Engineer: The target is a heavy-metal-associated domain-containing protein from an unclassified Thiobacillus, and the binder is an antibody Fv.
Target sequence: MTKLIRFQVIGEERMHCASCEARVVLGLRRLPGVRDVHASAQTQQISVSVDSGPVTSEQLQEKLLELGYRAEPVARDH
Starting heavy and light chains, with residues numbered sequentially along each: VH: DVQLQESGPSLVKPSQTLSLTCSVTGDSIENRAWSWIRKFPGNRLEYMGFVNFSGYTHYNPSLKSRISITRDTSKNQYYLDLNSVTTEDTATYYCANDALDYWGQGTLVTVSA VL: DIVLTQSPATLSVTPGNSVSLSCRASQSIDELLHWYQQKSHESPRLLIKYADELLSGIPSRFSGSGSGTDFTLSINSVETEDFGMYFCQQAFDKTSTFGGGTKLEIK

Folding the sequences together gives this model.
């Protein structure tokens, strides 16, 4: 079972290019249970597909902060 | 296929501004970020900076007081201006996309009195 | 600045032999390292992205490995068309940097 967790980047530091997107994608893929990551500098949205394992929205958010991005989870898929 | 082509002068005098154009075909420049890279004699590559799809720019700190990267979406072109050049700015200049998987052919610019 | 140190500076090889080229980063860059080939009077050509992902159309004799600070480009059974310059590039920082290059030349 796979669930989708979405984030909106909200801080002063934003993704600006493919390099920024790649850092986010590869950084989050290292977390156990992450299957796929999509990051868009155009929309500042990050989508993470996870297995039904222990990885949480908080752990993903902490990793994003470690990468330099303050992000809020999106409560609904809109 | 995305194609990039550099154009501009091959000779620039010291203290002048080096100005180059990158013409892009096969994609709209509004869809990506676009970079300038240069290769010095002796095969050293230097990343110069980019302009992105919203007009945000990022410059190599070693060049930030001298460099400007701009774009004209109506012409599907982006530009490099490098001010106050010296002979140390002699290099082959490349335009490329932000992922650096599409490059122009390069244009040699010599800075000489 | 993230410094990439490539070694050796020059590598002489007889076609058919295998070689490995080294790129070392001054700090961890995860897998955000790319490899390029550049022949005389040509633009750089991307061979490998993200340390080990071979681009479509690049011969399978090329491979990449490494993570963190130590990275290797391997060429199994070098062909005459492989001679030229090889550069590593880090995509970890917005200001990308390149290694100094390794010249692969015929022995």
């Amino acid at each position: 079972m796979t669930k989708l967790i979405r984030f909106q980047v909200i801080g002063e530091e934003r993704m600006h290019c493919a390099s920024c997107e790649a850092r986010v994608v590869l950084g989050l893929r290292r977390l156990p249970g992450v299957r796929d990551v999509h990051a868009s500098a155009q929309t500042q949205q990050i989508s993470v597909s996870v297995d039904s394992g222990p990885v949480t929205s908080e752990q993903l958010q902490e990793k994003l902060l470690e990468l330099g991005y303050r992000a809020e989870p999106v409560a609904r898929d809109h | 296929d995305v194609q990039l082509q550099e154009s501009g002068p091959s000779l620039v005098k010291p203290s002048q501004t080096l100005s180059l154009t990158c013409s892009v075909t096969g994609d709209s420049i509004e869809n990506r970020a676009w970079s300038w890279i240069r290769k010095f004699p002796g095969n050293r590559l230097e990343y110069m900076g980019f302009v992105n799809f919203s007009g945000y720019t990022h410059y190599n700190p070693s060049l930030k007081s001298r460099i400007s990267i701009t774009r004209d979406t109506s012409k599907n072109q982006y530009y490099l201006d490098l001010n106050s050049v010296t002979t140390e700015d002699t290099a082959t200049y490349y335009c490329a996309n932000d992922a650096l998987d599409y490059w122009g052919q390069g244009t040699l610019v010599t800075v000489s009195a | 600045d993230i410094v990439l140190t490539q070694s050796p500076a020059t590598l002489s090889v007889t076609p058919g032999n295998s070689v490995s080229l080294s790129c070392r980063a001054s700090q961890s860059i995860d897998e955000l390292l790319h490899w390029y080939q550049q022949k005389s009077h040509e633009s750089p050509r991307l061979l490998i992205k993200y340390a080990d992902e071979l681009l479509s159309g690049i011969p399978s004799r090329f491979s990449g490995s490494g993570s963190g600070t130590d990275f290797t480009l391997s060429i199994n059974s070098v062909e005459t068309e492989d001679f030229g310059m090889y550069f590593c590039q880090q995509a970890f920082d917005k200001t990308s940097t390149f290694g100094g290059g390794t010249k692969l030349e015929i022995k």

Analyst: Structures and outcomes here are all computed: a structure prediction model's view of the interface, not a laboratory assay, decides which variant counts as better.

Engineer: Could you say whether heavy Ala33 to Gly with light Lys94 to Tyr is a favourable change for binding the target?

Analyst: Heavy Ala33, in CDR-H1, sits at the edge of target His16 and Cys17. Light Lys94, in CDR-L3, forms a salt bridge with target Glu13 and lies against Cys20. The prediction is unfavourable, so the starting design remains the current lead. Neither new residue is placed with confidence. Tyr cannot supply the positive charge that faces Glu13, which may be part of the cost, but the two substitutions aren't separated.

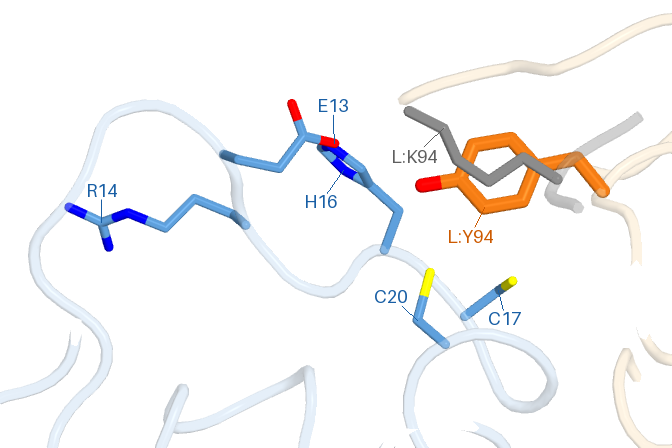
Light Lys94 to Tyr, with the old side chain in gray, the new one in orange and target residues, including Glu13 and Cys20, in blue. Each close-up shows one of several predicted models, with close polar atoms joined by dashes; the text goes by what most predictions agree on, which may be fewer bonds.

Engineer: What's the binding outcome of heavy Asn31 to Ile, heavy Arg32 to Gly and light Phe92 to Trp?

Analyst: The two heavy residues are in CDR-H1: Asn31 only grazes target Gln42, and Arg32 has no steady contact. Light Phe92, in CDR-L3, just reaches target Arg23. The predicted outcome is an improvement, and all three substitutions join the current lead. Trp92 now lies against Arg23 and its backbone hydrogen-bonds there, while the backbones of heavy Gly32 and Glu30 both bond to Gln42. A salt bridge from light Glu53 to target Arg29 is lost. Trp's larger aromatic surface probably helps, though the gain belongs to the set.

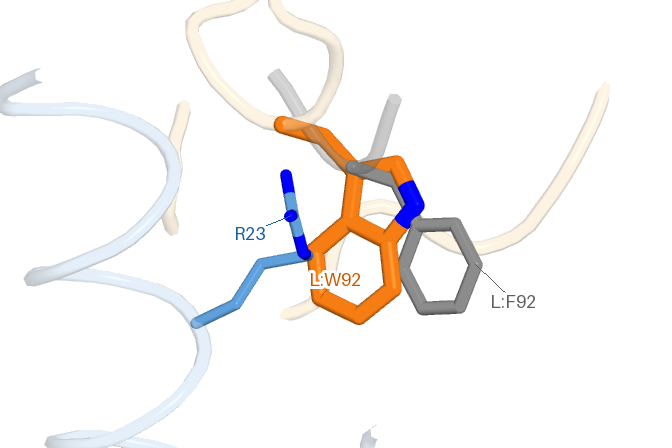
Light Phe92 to Trp beside target Arg23.

Engineer: Tell me what light Ala91 to Gly and light Asp93 to Leu do to affinity for the target.

Analyst: Both residues are in CDR-L3, and both hydrogen-bond to target Ser19 through their backbones. The pair is predicted to raise affinity, and both substitutions are kept. Leu93 retains its backbone bond, which doesn't depend on the side chain, while Gly91 has only a marginal contact with Ser19. Elsewhere, light Asp30 now lies against target Arg30. These contacts don't fully explain the gain.

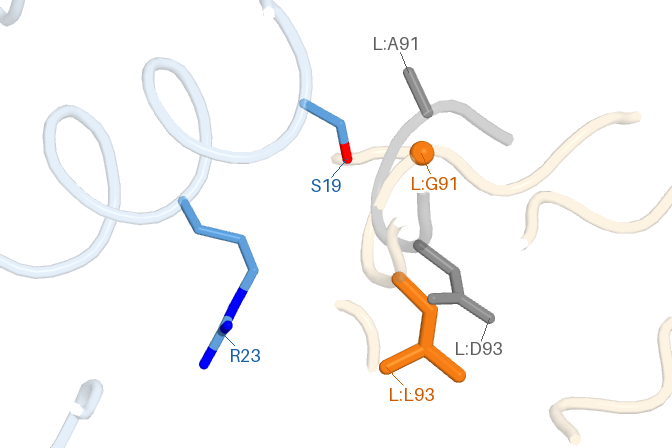
Light Asp93 to Leu and light Ala91 to Gly, with target Ser19 and Arg23.

Engineer: Is the variant with heavy Tyr56 to Leu and light Asp30 to Pro a stronger binder?

Analyst: Heavy Tyr56, in CDR-H2, rests on target His16. Light Asp30, in CDR-L1, touches target Arg30 and forms a salt bridge with it. The model predicts a much weaker binder, and the current lead stands. Leu56 still meets His16, but Pro30 shifts to target Leu26 and the salt bridge is gone. Light Leu93 also loses its bond to Ser19, although Trp92 makes a backbone bond to Arg23. Losing the negative charge opposite Arg30 is a plausible contributor.

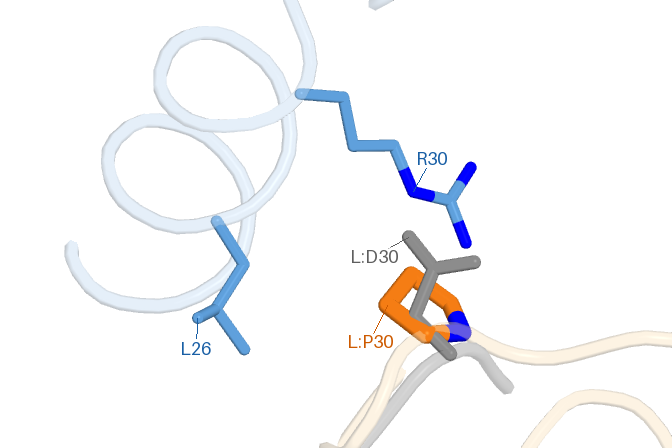
Light Asp30 to Pro near target Leu26 and Arg30.

Engineer: Would heavy Phe53 to Asp, light Glu31 to Phe and light Leu93 to Tyr be favourable for binding?

Analyst: Heavy Phe53, in CDR-H2, covers target Ala41 and Gln42. Light Glu31, in CDR-L1, pairs with target Arg30, and light Leu93 holds Ser19 through its backbone. This is predicted to be strongly unfavourable, and none of the three is adopted. The model can't settle any of the new residues at the interface. Replacing a broad aromatic ring with a small charged side chain at heavy 53 may contribute, but three changes are mixed here.

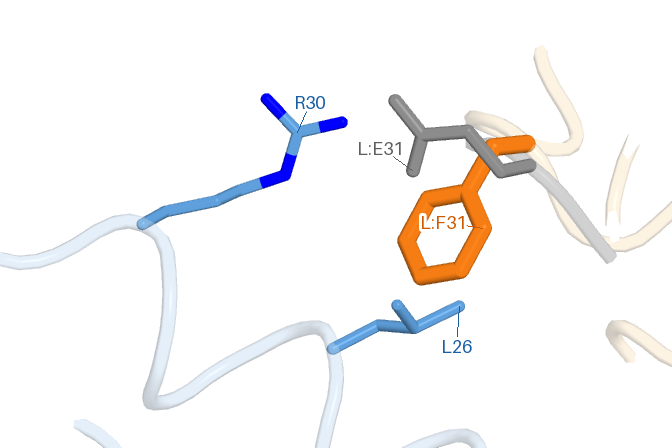
Light Glu31 to Phe, laid onto the earlier design's pose, with target Leu26 and Arg30.

Engineer: What's the outcome for heavy Asp98 to Leu, light Asp30 to Glu and light Leu93 to Glu?

Analyst: Heavy Asp98, in CDR-H3, touches target Cys17 and Ala18, and its side chain hydrogen-bonds to the backbone of Ala18. Light Asp30 has its salt bridge with Arg30, and light Leu93 its backbone bond to Ser19. A large reduction is predicted, so the lead is unchanged. No dependable contacts remain at these positions. Leu cannot make Asp98's side-chain hydrogen bond, a likely part of the loss.

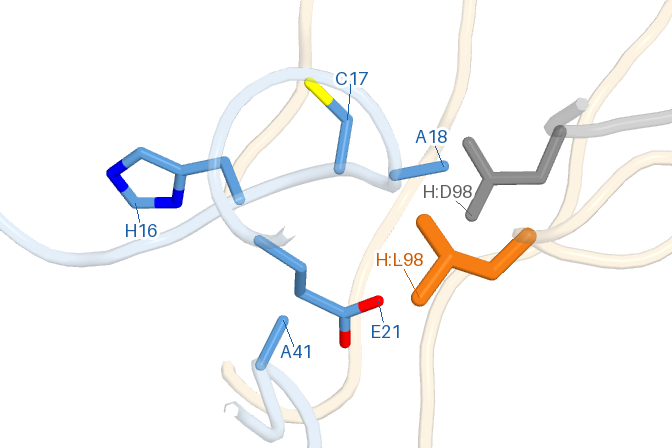
Heavy Asp98 to Leu, with target residues including Cys17 and Ala18.

Engineer: Tell me what light Asp30 to Tyr with light Gly91 to Arg does to affinity.

Analyst: Asp30 touches and pairs with target Arg30, while Gly91 makes only slight contact with Ser19. Affinity is predicted to fall, and the current lead is retained. Tyr30 still lies against Arg30, and Arg91 gains a hydrogen bond with Ser19. Contact alone therefore doesn't seem to be enough: Tyr lacks the negative charge that pairs with Arg30, though Arg91 could also be responsible.

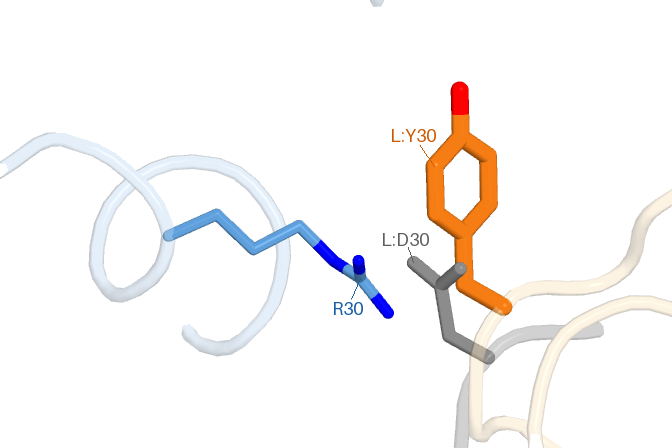
Light Asp30 to Tyr beside target Arg30.

Engineer: Is the variant with heavy Phe50 to Tyr and heavy Asp98 to His a stronger binder?

Analyst: Heavy Phe50, in CDR-H2, lies on target His16, and heavy Asp98 holds Cys17 and Ala18 as before. No, it is predicted to be far weaker, and both substitutions are dropped. Neither new side chain has a reliable placement. His lacks Asp's negative charge, and Tyr adds a polar group to Phe's ring. Either might matter, and this variant can't say which.

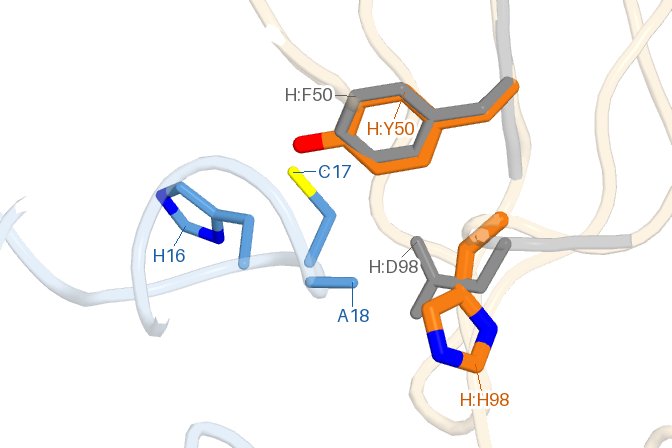
Heavy Asp98 to His and heavy Phe50 to Tyr, laid onto the earlier design's pose, with target His16, Cys17 and Ala18.

Engineer: Could you say whether heavy Phe53 to Tyr and heavy Tyr56 to Gln are favourable together?

Analyst: These CDR-H2 neighbours cover adjoining patches: Phe53 on target Ala41 and Gln42, Tyr56 on His16. The pair is predicted to be very unfavourable, leaving the lead as it was. The contacts at both positions become uncertain. Gln has no aromatic ring to set against His16, which is a reasonable suspect, but Tyr53 changes at the same time.

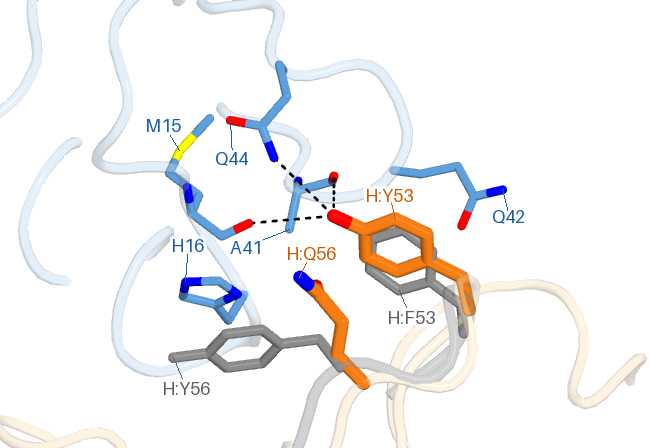
Heavy Phe53 to Tyr and heavy Tyr56 to Gln, with target residues including His16, Ala41 and Gln42.

Engineer: What's the binding outcome of light Leu32 to Lys and light Leu93 to Asn?

Analyst: Light Leu32, in CDR-L1, nestles against target Ala22, Arg23 and Leu26. Light Leu93 has the backbone bond to Ser19. The prediction is a large reduction, and neither substitution is carried forward. Both positions lose their well-defined contacts. Lys probably suits this spot badly, bringing a positive charge to nonpolar neighbours and the like-charged Arg23.

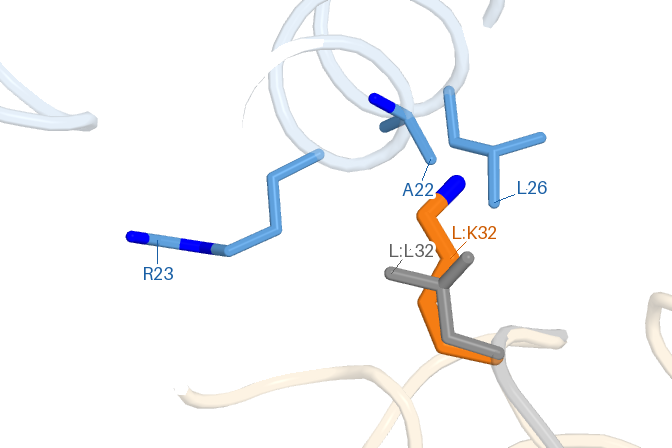
Light Leu32 to Lys, laid onto the earlier design's pose, with target Ala22, Arg23 and Leu26.

Engineer: Tell me what heavy Phe53 to Tyr and heavy Tyr56 to Ser do to affinity for the target.

Analyst: The starting contacts are again Phe53 on target Ala41 and Gln42, and Tyr56 on His16. Affinity is predicted to drop sharply, so the lead holds. The modelled interface is again unreliable here. Ser is too small to replace Tyr56's aromatic surface, though the share due to Tyr53 remains unknown.

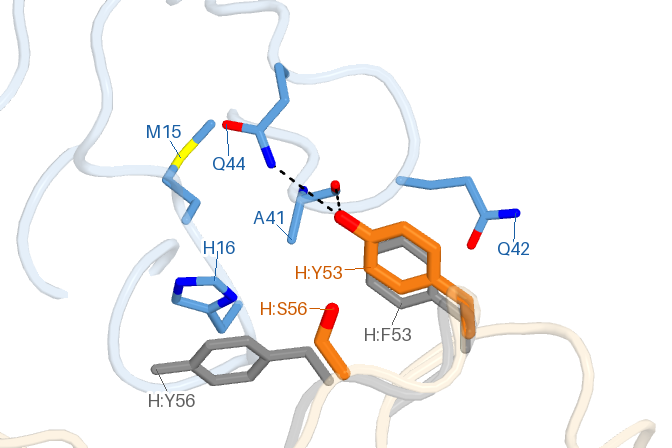
Heavy Phe53 to Tyr and heavy Tyr56 to Ser, with target residues including His16, Ala41 and Gln42.

Engineer: Is the variant with heavy Tyr56 to Leu, heavy Asp98 to Met and light Asp30 to Tyr a stronger binder?

Analyst: Tyr56 covers target His16, Asp98 bonds to the Ala18 backbone and touches Cys17, and light Asp30 pairs with Arg30. No, a much weaker binder is predicted, and the lead is kept. None of the replacements finds a trustworthy position. Two negative charges disappear together, so both polar anchors may suffer, but the individual costs can't be divided.

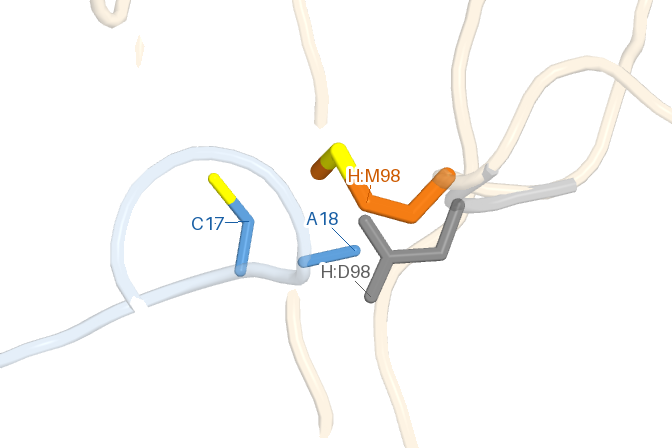
Heavy Asp98 to Met, laid onto the earlier design's pose, with target Cys17 and Ala18.

Engineer: Are heavy Ala99 to Lys and light Glu31 to Leu favourable for binding?

Analyst: Heavy Ala99, in CDR-H3, has no steady target contact, while light Glu31 forms a salt bridge with target Arg30. The prediction is favourable, and both substitutions enter the current lead. Lys99 now reaches Ala18. Leu31 gives up the salt bridge but meets Leu26, as does light Tyr50. Nonpolar contact with Leu26 may compensate for the lost charge pair, especially as light Asp30 is still there to face Arg30.

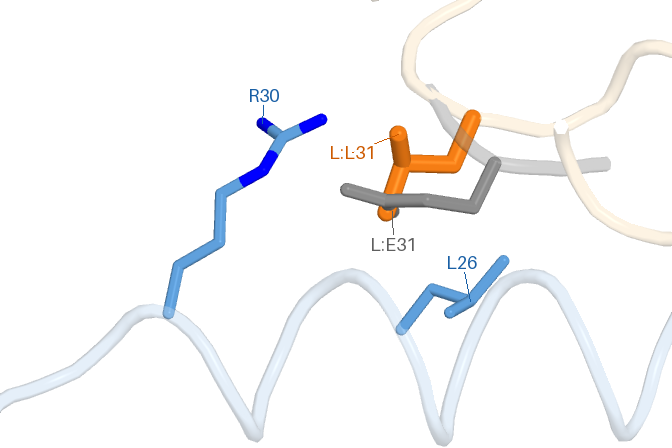
Light Glu31 to Leu near target Leu26 and Arg30.

Engineer: What's the outcome of heavy Ala33 to Thr, heavy Phe50 to Thr and heavy Phe53 to Tyr?

Analyst: Ala33 lies against target Cys17, Phe50 against His16, and Phe53 against Ala41 and Gln42. A large reduction is predicted, and the lead does not change. The model has no firm arrangement for the three new residues. Thr50 is smaller and more polar than Phe and has no ring, a likely but unisolated cost.

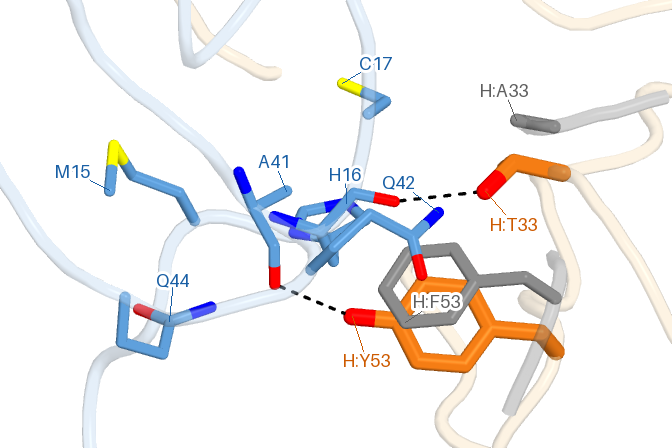
Heavy Phe53 to Tyr and heavy Ala33 to Thr, with target residues including His16, Cys17, Ala41 and Gln42.

Engineer: Tell me what heavy Glu30 to Thr and light Lys94 to Arg do to affinity.

Analyst: Heavy Glu30, in CDR-H1, is only marginally in contact with target Gln42. Light Lys94 keeps its salt bridge with Glu13. Affinity is predicted to stay about the same, so neither substitution is adopted. Thr30 remains marginal, while Arg94 preserves the salt bridge and also touches His16. That fits a swap of one positive side chain for another.

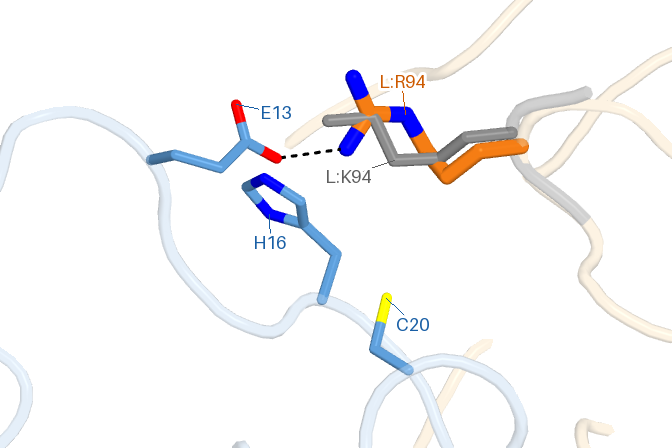
Light Lys94 to Arg, with target Glu13, His16 and Cys20.

Engineer: Is the variant with heavy His58 to Ala, light Leu32 to Val and light Lys94 to Arg a stronger binder?

Analyst: Heavy His58, in CDR-H2, has no steady target contact. Light Leu32 touches target Arg23 and Leu26, and light Lys94 pairs with Glu13. Yes, it is predicted to be stronger, and all three substitutions go into the lead. Arg94 keeps the salt bridge, lies against His16, Cys17 and Cys20, and adds a backbone bond to Ser19, despite sitting near like-charged Arg23. Val32 meets Ala22. Heavy Ile31 touches Gln42, and the backbones of Glu30 and Gly32 bond to it. Some contacts vanish: heavy Ala33 with Cys17, heavy Phe50 with His16, and light Tyr50 with Leu26. Arg's reach may help, but the gain is shared.

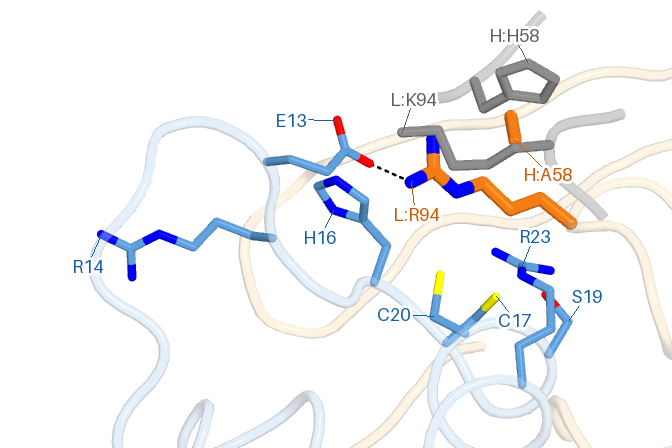
Light Lys94 to Arg and heavy His58 to Ala, with target residues including Glu13, His16, Cys17 and Cys20.

Engineer: Could you say whether light Asp30 to Asn with light Arg94 to Ala is favourable?

Analyst: Asp30 touches target Leu26 and forms a salt bridge with Arg30; Arg94 has the Glu13 salt bridge and the wider contacts just described. The prediction is highly unfavourable, and the lead stays put. The binder takes up a different pose, with Asn30 hydrogen-bonding to Glu62 and the backbone of Ala94 to Arg30. Removing both charged partners probably undermines the original arrangement.

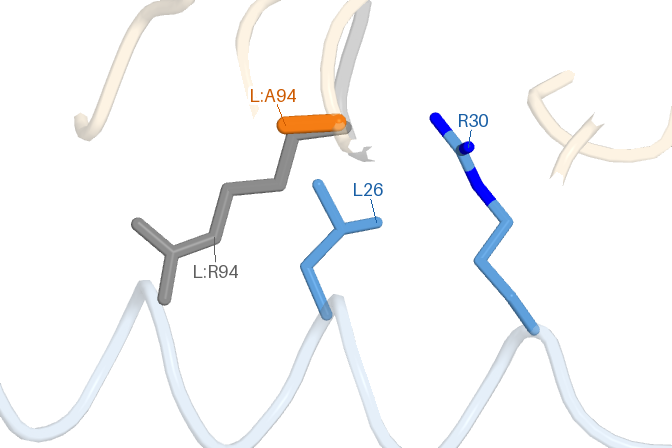
Light Arg94 to Ala, with the old binder laid onto the new pose, near target Leu26 and Arg30.

Engineer: Which design is the overall best?

Analyst: It is the lead that gained heavy His58 to Ala, light Leu32 to Val and light Lys94 to Arg, on top of the earlier accepted substitutions. It is predicted to be far better than the start, with a confidently modelled interface.
Final heavy and light chains: VH: DVQLQESGPSLVKPSQTLSLTCSVTGDSIEIGAWSWIRKFPGNRLEYMGFVNFSGYTAYNPSLKSRISITRDTSKNQYYLDLNSVTTEDTATYYCANDKLDYWGQGTLVTVSA VL: DIVLTQSPATLSVTPGNSVSLSCRASQSIDLVLHWYQQKSHESPRLLIKYADELLSGIPSRFSGSGSGTDFTLSINSVETEDFGMYFCQQGWLRTSTFGGGTKLEIK

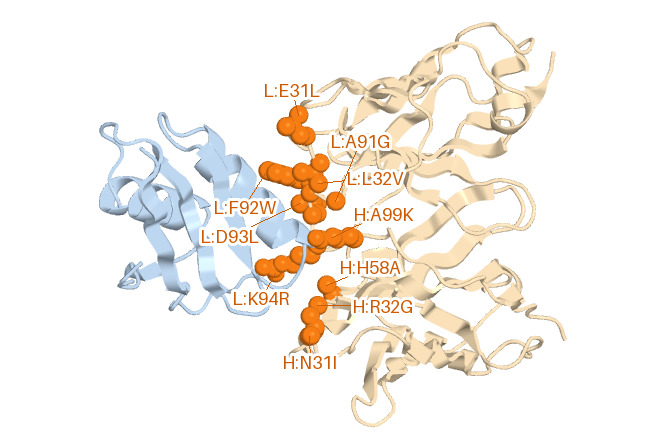
The whole final complex, with the target in pale blue, the binder in pale orange and side chains that differ from the start as orange spheres.

Engineer: What does this target want from a binder?

Analyst: The predictions favor aromatic side chains in CDR-H2: heavy Phe50 at Cys17, Phe53 over Ala41 and Gln42, and Tyr56 on His16. Every replacement tried there falls in a losing combination, even Tyr for Phe. Heavy Asp98 looks worth keeping for its bond to the Ala18 backbone; Leu, His and Met all appear in much weaker variants.

On the light chain, keep a negative charge at Asp30 facing Arg30, and a long positive side chain at 94 facing Glu13. Even Glu at 30 sits in a losing set, so charge alone may not suffice. Trp92 suits Arg23, and modest nonpolar residues suit 31 and 32, near Leu26 and Ala22. Avoid Lys at 32, and be wary of swapping Leu93. Because every variant combines substitutions, these are predicted preferences for whole sets, not proven effects of single residues.